# Antibody Fv variants against a Streptomyces transglycosylase SLT domain-containing protein

Target sequence: MELSEVTYEDPDDESGESAMRTYARRACELTGMDPEYGVPALVTIALRESASNHPQWRVNTNDSNTHGPVMADGHPQNCSRGATQCIPPTFAAYHQEGTATTPYDVVACMCATINYVRARYDVNQSGSNFAERVQQADPDRPPKGY

Starting Fv, numbered sequentially along each chain: VH: QVQLQESGPGLVKPSETLSLTCTVSGFPVSKADWHWVRQAPGKGLEWLGVIEDPEVPSYNTPFTSRLTISVDTSKNQFSLKLSSVTAADTAVYYCAREHLPAFDHWGQGTLVTVSS VL: EIVLTQSPDFQSVTPKEKVTITCRASQSVGAILHWYQQKPDQSPKLLIKHSSVLESGIPSRFSGSGSGTDFTLTINSLEAEDAATYYCQQSIKLPLTFGQGTKLEIK

Modelled complex:
Amino acid sequence: MELSEVTYEDPDDESGESAMRTYARRACELTGMDPEYGVPALVTIALRESASNHPQWRVNTNDSNTHGPVMADGHPQNCSRGATQCIPPTFAAYHQEGTATTPYDVVACMCATINYVRARYDVNQSGSNFAERVQQADPDRPPKGY
Amino acid sequence: QVQLQESGPGLVKPSETLSLTCTVSGFPVSKADWHWVRQAPGKGLEWLGVIEDPEVPSYNTPFTSRLTISVDTSKNQFSLKLSSVTAADTAVYYCAREHLPAFDHWGQGTLVTVSS
Amino acid sequence: EIVLTQSPDFQSVTPKEKVTITCRASQSVGAILHWYQQKPDQSPKLLIKHSSVLESGIPSRFSGSGSGTDFTLTINSLEAEDAATYYCQQSIKLPLTFGQGTKLEIK
């Protein structure tokens, strides 16, 4: 999708690991990823990036990459948003057709993350190498921004 | 402030291995993705590869059999080895940091000449 | 592999004039396209990220636009110091690729 089509309403989706598993399963269904691999990976990312979609952590304003024009939610373009912390250019470029246009929607954000890691981290279609290729998705390794 | 500095031999003989090190200061090498880019004299920029995890680097297709990129977190460095070099590998070699996902910091570049 | 084709390859330009450089991608890169300036015997310098966002410290006479496959770098009122080679670069997917470069000369 075009960057100009990104919206910034927060649907206030649920927080917590159980909710993240439900959203991650739906994201895997929409992107053709095997939930056996994709769900644990996405839940781990969401925990590390936003405390499993905690309202306080849905936008990151403390990163040195907080540059760009101020968007409709009152934050600079380069601030990451949503459960898996996509910046708007990334969310737009990797947006999954048929999902919400706001990165605050957990399913849409997770779908964009799946498409992003397939393109930039060589994660395969099933996701069987997801935790291997993406350290942030691997619960057995330390956190590392992706 | 982040600074990158390439080092290594400026002259390498054909069929030997080109070896370069990028020393990173002002930022932990473990906290970003690091790239190698080269530029043949009078030519454009060519992406060689990236390292984000020492076990899983990614290389540009022409280099997959000859290129090794590695990281040494104890020295805050990452390195490039290119085996079986020819005159076509003569270039200025740059290391660069990826940030969202542009290259926001570059080393000064080091010329490597492949000559008998 | 995504091929980036810049136009023109070379341009001689009078100071104070407006300069436009284009970059065309062989497939969509969304807005994940960046512009670099390289002066003789120097390393590349990031000018614009994500098609249109000016990097900190870059003069406002530089601007970028485009999305998908067609992108433009514009220099309003060219200065003598802007004589350089300019590269576009996509980072939407591996392998990362650069355009072939556009060399600007003054006069």
């Amino acid at each position: 999708m075009e960057l100009s089509e990104v919206t910034y309403e927060d649907p206030d989706d649920e927080s917590g690991e159980s909710a993240m598993r439900t959203y991650a399963r739906r994201a895997c269904e929409l992107t053709g990823m095997d939930p056996e691999y994709g769900v644990p990976a996405l839940v781990t990312i969401a925990l590390r990036e936003s405390a499993s979609n905690h309202p306080q952590w849905r936008v990151n304003t403390n990163d040195s990459n907080t540059h760009g024009p101020v968007m409709a939610d009152g934050h600079p373009q380069n601030c990451s948003r949503g459960a898996t912390q996509c910046i708007p250019p990334t969310f737009a470029a990797y947006h999954q057709e048929g999902t919400a246009t706001t990165p605050y929607d957990v399913v849409a954000c997770m779908c964009a993350t799946i498409n992003y890691v397939r393109a930039r981290y060589d994660v395969n279609q099933s996701g069987s190498n997801f935790a291997e290729r993406v350290q942030q998705a691997d619960p057995d390794r330390p956190p590392k921004g992706y | 402030q982040v600074q990158l500095q390439e080092s290594g031999p400026g002259l390498v003989k054909p069929s030997e291995t080109l070896s370069l090190t990028c020393t990173v200061s002002g930022f932990p090498v473990s906290k970003a993705d690091w790239h190698w880019v080269r530029q043949a004299p009078g030519k454009g920029l060519e992406w060689l590869g990236v390292i984000e995890d020492p076990e899983v680097p990614s290389y540009n297709t022409p280099f997959t059999s000859r290129l090794t990129i590695s990281v040494d977190t104890s020295k805050n460095q990452f390195s490039l080895k290119l085996s079986s070099v020819t005159a076509a590998d003569t270039a200025v070699y740059y290391c660069a940091r990826e940030h969202l996902p542009a290259f926001d910091h570059w080393g000064q570049g080091t010329l490597v000449t492949v000559s008998s | 592999e995504i091929v980036l084709t810049q136009s023109p390859d070379f341009q001689s330009v009078t100071p104070k004039e407006k300069v436009t450089i284009t970059c065309r991608a062989s497939q969509s890169v969304g807005a994940i396209l960046h512009w670099y300036q390289q002066k003789p015997d120097q390393s590349p310098k990031l000018l614009i990220k994500h098609s249109s966002v000016l990097e900190s410290g870059i003069p406002s006479r530089f601007s970028g636009s485009g999305s998908g496959t067609d992108f433009t770098l514009t220099i309003n009122s060219l200065e003598a110091e802007d004589a350089a080679t300019y590269y576009c670069q996509q980072s939407i997917k591996l392998p990362l690729t650069f355009g072939q470069g556009t060399k600007l000369e003054i006069k």

All structures and effects described here come from computational prediction, and none has been confirmed by experiment.

## The light-chain CDR-L3 loop

The first variant changes light-chain isoleucine 92 to valine. In the starting design, which is the initial reference, Ile92 rests against target Tyr94 and hydrogen-bonds to it through the backbone. The substitution is predicted to be deleterious and is not kept. The variant cannot be placed reliably on the target, so its contacts are unknown, but the shorter side chain may cover the aromatic ring less well.

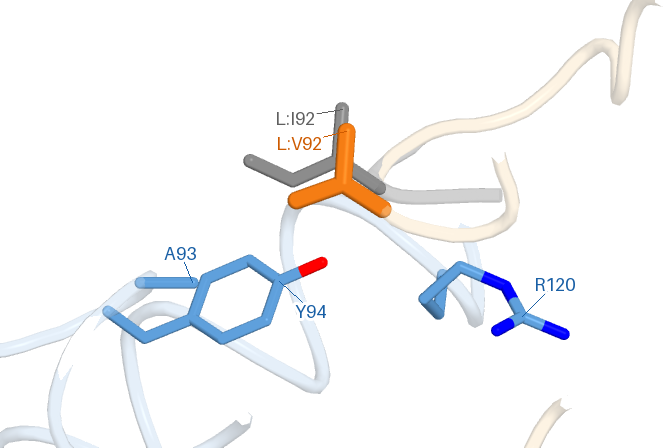
Light-chain isoleucine 92 to valine near target Ala93, Tyr94 and Arg120, with the old side chain in gray, the new one in orange and target residues in blue. Here and below, any dashes link polar atoms that lie close in one sampled model; the discussion ignores those that don't recur across predictions.

Next door, light-chain serine 91 to alanine alters a residue whose backbone hydrogen-bonds to target Arg120. This is predicted to be beneficial, and the variant becomes the reference. Ala91 makes the same bond, so the contacts do not explain the gain. Possibly the serine hydroxyl is shielded from water without finding a partner.

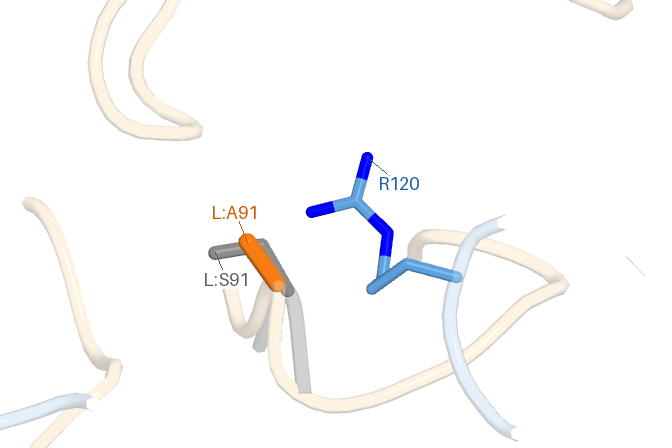
Light-chain serine 91 to alanine beside target Arg120.

Light-chain lysine 93 to tyrosine replaces a residue lying against target Ala119. The predicted effect is neutral, and Lys93 stays. Tyrosine touches the same alanine, suggesting that this contact needs no positive charge and gains little from a ring.

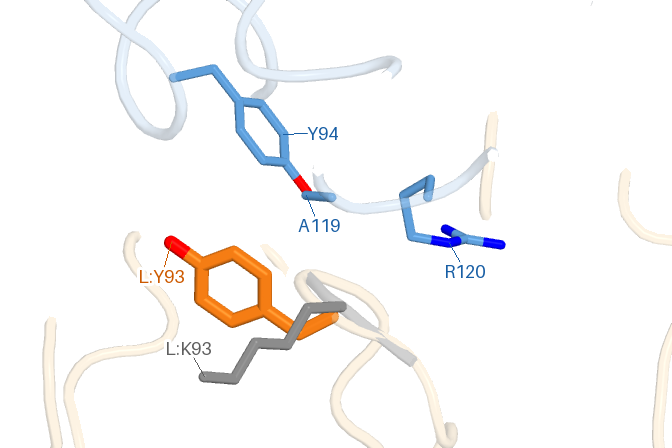
Light-chain lysine 93 to tyrosine, with target Tyr94, Ala119 and Arg120.

One variant combines light-chain alanine 91 to glutamate with light-chain leucine 94 to glutamate. The backbone of Ala91 bonds to target Arg120, and that of Leu94 to the backbone of target Ala119. The pair is predicted to be strongly deleterious and is dropped. No dependable binding geometry emerges. Despite the nearby arginine, burying carboxylates in a closely fitted loop is probably costly, though neither substitution can be blamed individually.

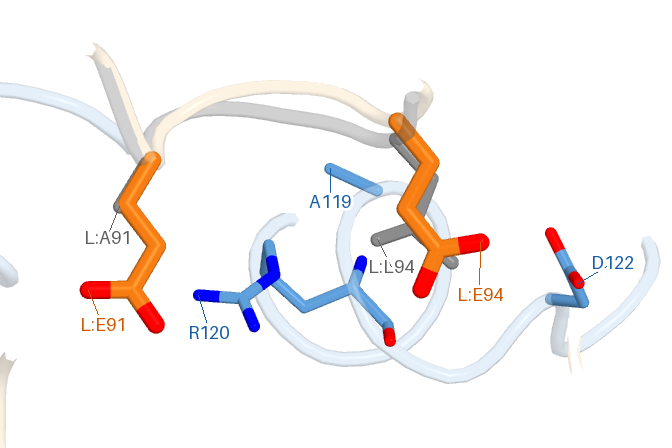
Light-chain alanine 91 and leucine 94 each to glutamate, overlaid on the reference pose near target Ala119, Arg120 and Asp122.

## CDR-L2, CDR-H1 and the Tyr94 contact

Light-chain lysine 49 to isoleucine comes together with light-chain valine 53 to phenylalanine. Lys49, in the framework, only grazes target Asn65, while Val53 sits against target His67. Together they are predicted to be neutral, leaving the reference unchanged. Phe53 spreads across target Leu3, His67, Gly68 and Gln77, and Ile49 brushes His67 and Asn78. However, light-chain His50 loses its hydrogen bond to target Asn78, which may cancel the value of the broader packing.

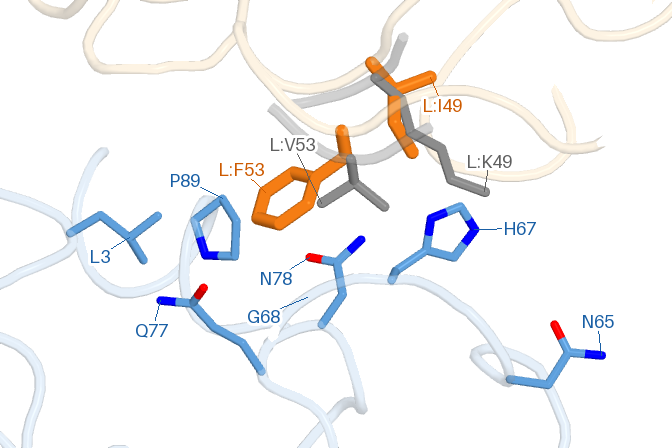
Light-chain lysine 49 to isoleucine and valine 53 to phenylalanine, with target residues including Leu3, Asn65, His67 and Asn78.

Heavy-chain alanine 32 to aspartate adds an acid where the backbone hydrogen-bonds to target Lys144. The prediction is neutral, so Ala32 remains. The backbone bond persists and heavy-chain His99 gains a hydrogen bond to target Asp63, but heavy-chain Asp33 loses its salt bridge to Lys144. The added charge seems to reshuffle polar contacts without net benefit.

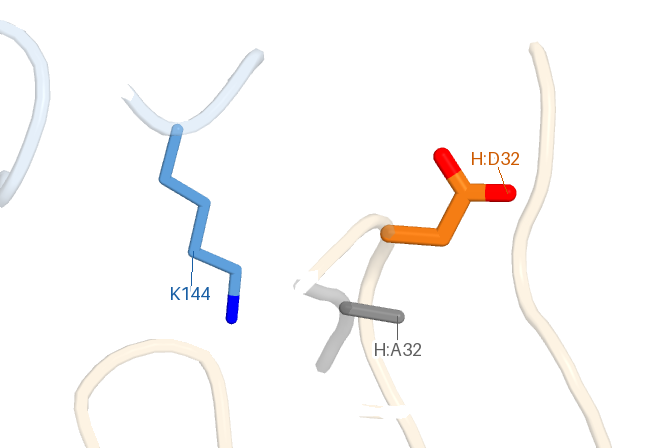
Heavy-chain alanine 32 to aspartate beside target Lys144.

Light-chain isoleucine 92 to glutamate revisits the residue that meets target Tyr94 through both packing and a backbone hydrogen bond. A strongly deleterious effect is predicted, and Ile92 is retained. The modelled complex is too uncertain to assign contacts. Taken with valine, this suggests a need for nonpolar bulk against the ring, where trimming the side chain hurts and charging it hurts more.

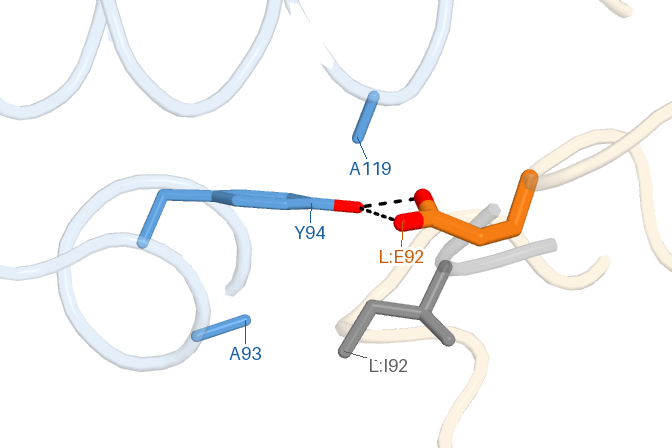
Light-chain isoleucine 92 to glutamate near target Ala93, Tyr94 and Ala119.

## CDR-H2 and its neighbours

Heavy-chain aspartate 53 to histidine is paired with heavy-chain proline 57 to serine. In the reference, Asp53 makes only glancing contact with target Gln135, Arg141 and Lys144, as Pro57 does with target Arg133. The combination is predicted to be beneficial, and both substitutions enter the reference. His53 and Ser57 form backbone hydrogen bonds to Arg141 and Arg133, respectively. Heavy-chain Glu52 shifts from target Tyr121 to Val134 and Gln135, heavy-chain Ser30 bonds to Gln135, and heavy-chain Ala32 releases Lys144. Removing proline may let the loop settle closer, but the two contributions cannot be separated.

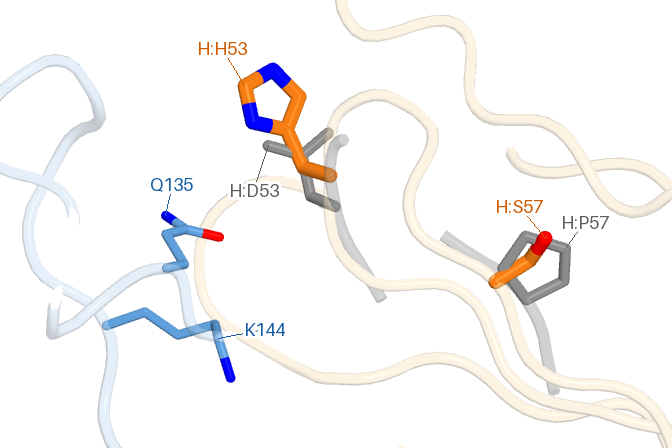
Heavy-chain aspartate 53 to histidine and proline 57 to serine, with target Gln135 and Lys144.

Heavy-chain aspartate 33 to glutamate lengthens a side chain that hydrogen-bonds to target Tyr121 and forms a salt bridge with target Lys144. It is predicted to be deleterious and is set aside. Glu33 still bonds to Tyr121 and leans against it, but the salt bridge disappears. Heavy-chain Ser30, Lys31 and Glu52 also lose contacts, although Ala32 regains its bond to Lys144. The extra methylene probably carries the carboxylate out of position.

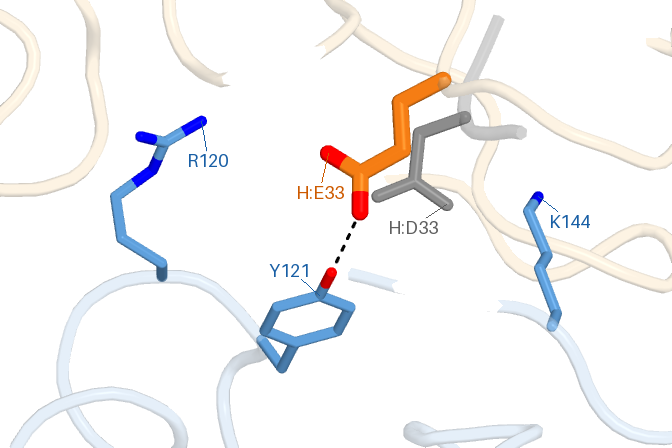
Heavy-chain aspartate 33 to glutamate among target Arg120, Tyr121 and Lys144.

Another variant joins heavy-chain serine 57 to tyrosine with light-chain leucine 54 to threonine. Ser57 bonds through its backbone to target Arg133, whereas Leu54 has no lasting contact with the target. The predicted result is deleterious, and neither is carried forward. Tyr57 keeps the backbone bond and Thr54 stays unengaged, while heavy-chain Glu52 loses a salt bridge to target Arg141. The cost appears indirect and could come from either substitution.

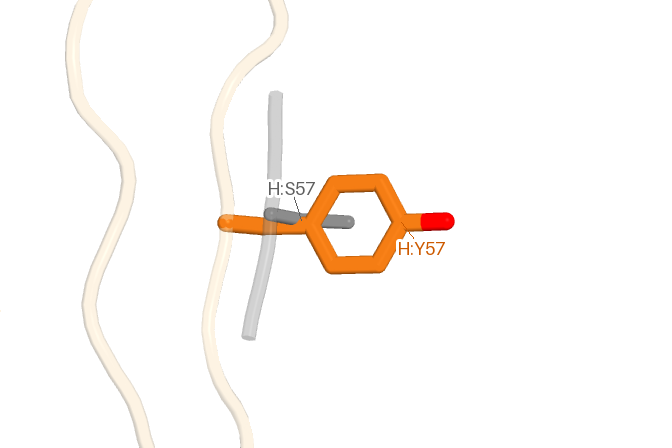
Heavy-chain serine 57 to tyrosine, with no target residue near enough to be drawn.

Heavy-chain valine 56 to glycine removes a side chain that rests on target Arg133. This is predicted to be deleterious, so Val56 stays. Gly56 has no stable partner, heavy-chain Glu52 moves from target Val134 back toward Tyr121, and the CDR-H1 hydrogen bonds rearrange. Valine likely covers the nonpolar stem of the arginine and also restrains the loop.

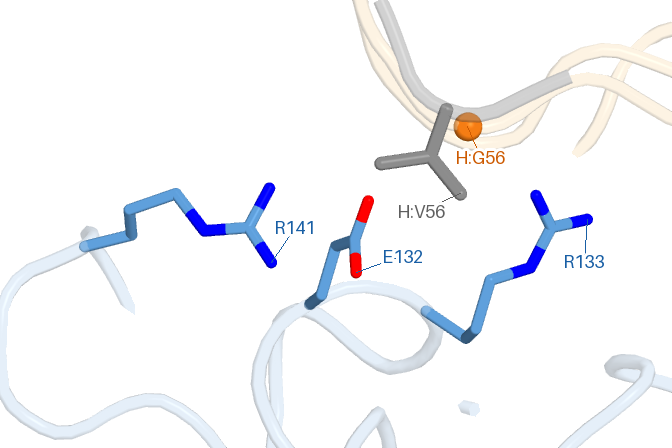
Heavy-chain valine 56 to glycine near target Glu132, Arg133 and Arg141.

Heavy-chain serine 58 to leucine replaces a hydroxyl that hydrogen-bonds to target Asp122 and Arg133. The variant is predicted to be strongly deleterious and is discarded. Leu58 presses against target Tyr121 and Asp122 but makes neither bond, and contacts shift at heavy-chain Ser30, Glu52 and His53. Nonpolar bulk appears to be a poor exchange for a small polar group between charged residues.

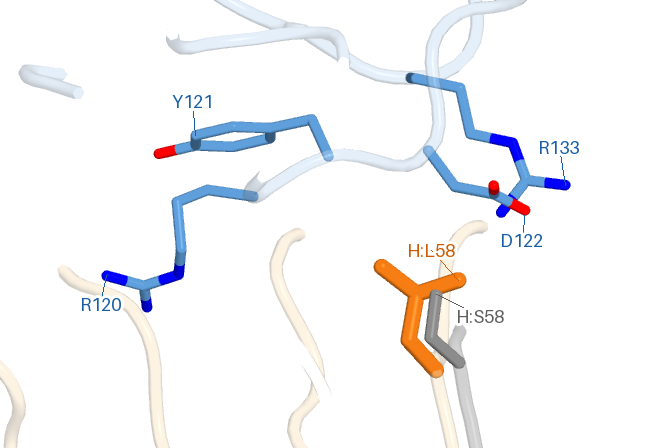
Heavy-chain serine 58 to leucine, with target Arg120, Tyr121, Asp122 and Arg133.

## Around target Arg120, Tyr121 and Lys144

Light-chain alanine 91 to lysine is combined with light-chain leucine 94 to aspartate. Ala91 bonds through its backbone to target Arg120, while Leu94 lies against that arginine and pairs with the backbone of target Ala119. The prediction is strongly deleterious, and the reference stands. No trustworthy pose is available. Both charged pairs tried here fare badly, suggesting that at least one of these positions needs to stay uncharged.

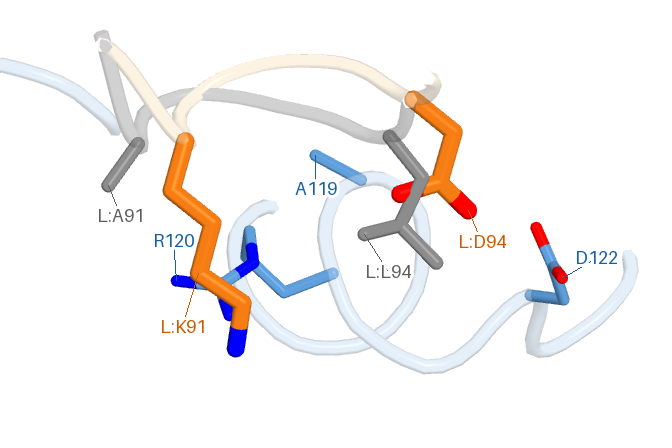
Light-chain alanine 91 to lysine and leucine 94 to aspartate, overlaid on the reference pose near target Ala119, Arg120 and Asp122.

Heavy-chain glutamate 52 to tyrosine changes a residue that forms salt bridges with target Arg141 and Lys144, touches Val134 and Gln135, and bonds to the Gln135 backbone. The substitution is predicted to be beneficial and joins the reference. Tyr52 lies against target Tyr121, hydrogen-bonds to the backbone of target Arg120, and uses its own backbone to bond to Lys144. Heavy-chain His53 now reaches target Glu132 and Arg141 with its side chain, and heavy-chain Ala32 regains Lys144 as Ser30 and Lys31 lose their bonds. A ring with an anchored hydroxyl may be worth more here than salt bridges that compete with water.

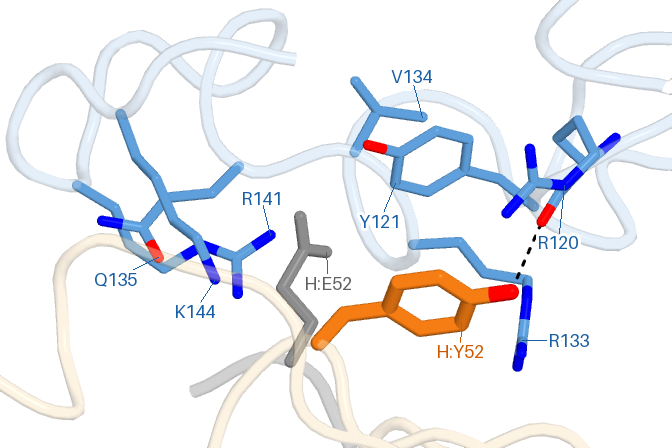
Heavy-chain glutamate 52 to tyrosine, with target residues including Arg120, Tyr121, Arg141 and Lys144.

Heavy-chain aspartate 33 to asparagine accompanies heavy-chain proline 101 to glutamate. Asp33 links target Tyr121 and Lys144, while Pro101 only skims target Arg120. The pair is predicted to be neutral and is not adopted. Asn33 hydrogen-bonds to both of the aspartate's partners, and Glu101 touches and bonds to target Tyr116. Heavy-chain His99 and Leu100 and light-chain Lys49 also gain contacts. An amide of the same length seems able to stand in for the acid, though those gains could mask a cost.

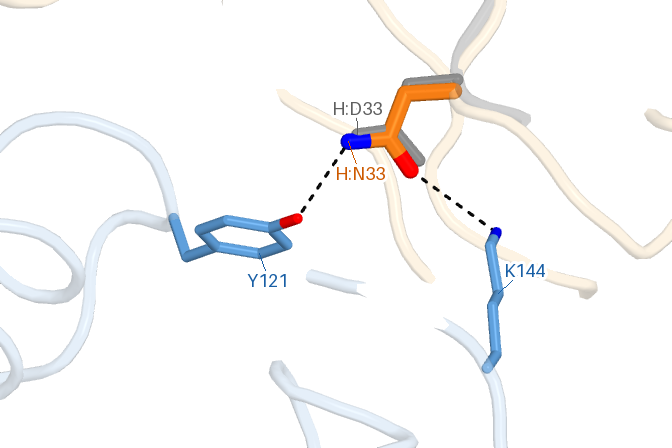
Heavy-chain aspartate 33 to asparagine beside target Tyr121 and Lys144.

On its own, heavy-chain proline 101 to glutamate replaces the same marginal contact with target Arg120. A neutral effect is predicted, and Pro101 remains. Glu101 hydrogen-bonds to target Thr90 and Tyr116 and rests on the latter, perhaps just repaying the cost of removing water from its charge. This also supports reading asparagine at heavy-chain position 33 as roughly neutral.

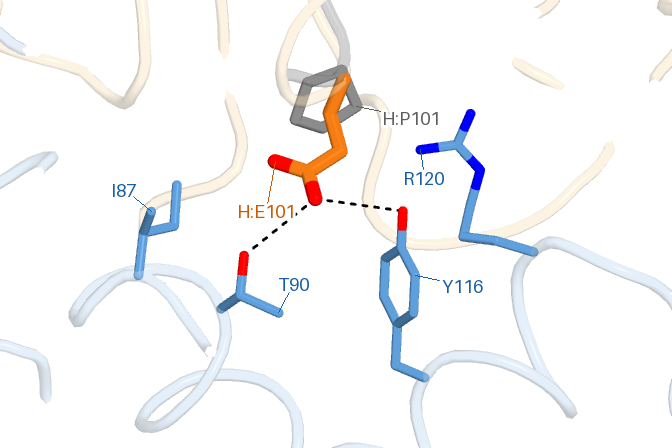
Heavy-chain proline 101 to glutamate near target Ile87, Thr90, Tyr116 and Arg120.

Heavy-chain aspartate 33 to alanine removes the carboxylate that engages target Tyr121 and Lys144. This is predicted to be strongly deleterious, and Asp33 is kept. Ala33 makes no persistent contact, and heavy-chain His53 loses its bond to the backbone of target Glu132. Reaching both partners seems to be what matters at position 33: aspartate and asparagine do, glutamate holds only Tyr121, and alanine holds neither.

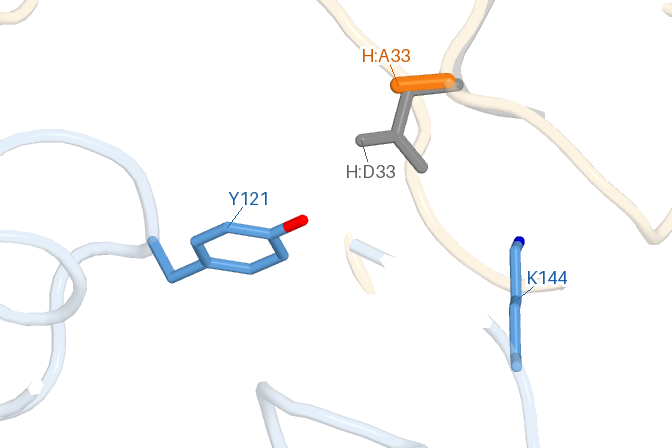
Heavy-chain aspartate 33 to alanine beside target Tyr121 and Lys144.

## The whole interface

The best design carries light-chain serine 91 to alanine, together with heavy-chain glutamate 52 to tyrosine, aspartate 53 to histidine and proline 57 to serine. It is predicted to be far better than the starting Fv, and its interface is modelled with confidence.

Best design: VH: QVQLQESGPGLVKPSETLSLTCTVSGFPVSKADWHWVRQAPGKGLEWLGVIYHPEVSSYNTPFTSRLTISVDTSKNQFSLKLSSVTAADTAVYYCAREHLPAFDHWGQGTLVTVSS VL: EIVLTQSPDFQSVTPKEKVTITCRASQSVGAILHWYQQKPDQSPKLLIKHSSVLESGIPSRFSGSGSGTDFTLTINSLEAEDAATYYCQQAIKLPLTFGQGTKLEIK

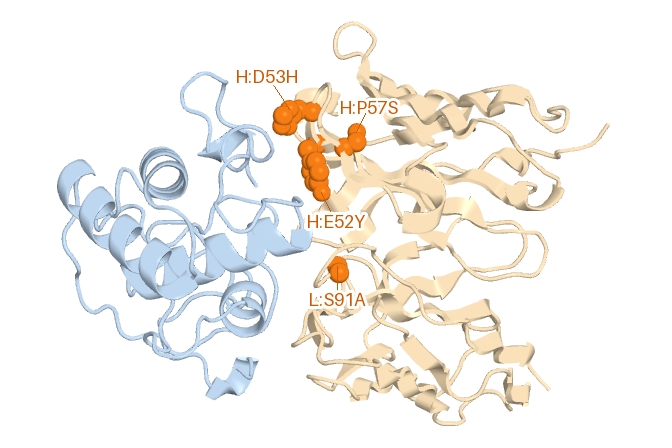
The final complex, with the target in pale blue, the binder in pale orange and side chains that differ from the start as orange spheres.

On the light chain, the predictions favor a CDR-L3 whose backbone bonds to target Tyr94, Ala119 and Arg120, supported by nonpolar side chains: a small alanine at 91, isoleucine at 92 and leucine at 94. Position 93 accepts either lysine or tyrosine.

On the heavy chain, they favor a short polar residue at 33 that reaches target Tyr121 and Lys144, and a tyrosine at 52 against Tyr121. Valine at 56 and serine at 58 hold target Arg133, with the serine also bonding to target Asp122. Histidine at 53 and serine at 57 are favored as a pair.

The predictions disfavor shortening or charging light-chain Ile92 and charging light-chain positions 91 and 94 together, as well as lengthening or truncating heavy-chain Asp33, glycine at heavy-chain 56 and leucine at heavy-chain 58. Extra contacts near target His67 or Tyr116 bring no predicted advantage in the variants tried. Although the site is rich in arginine and lysine, the predictions favor side chains of suitable length and shape over added negative charge.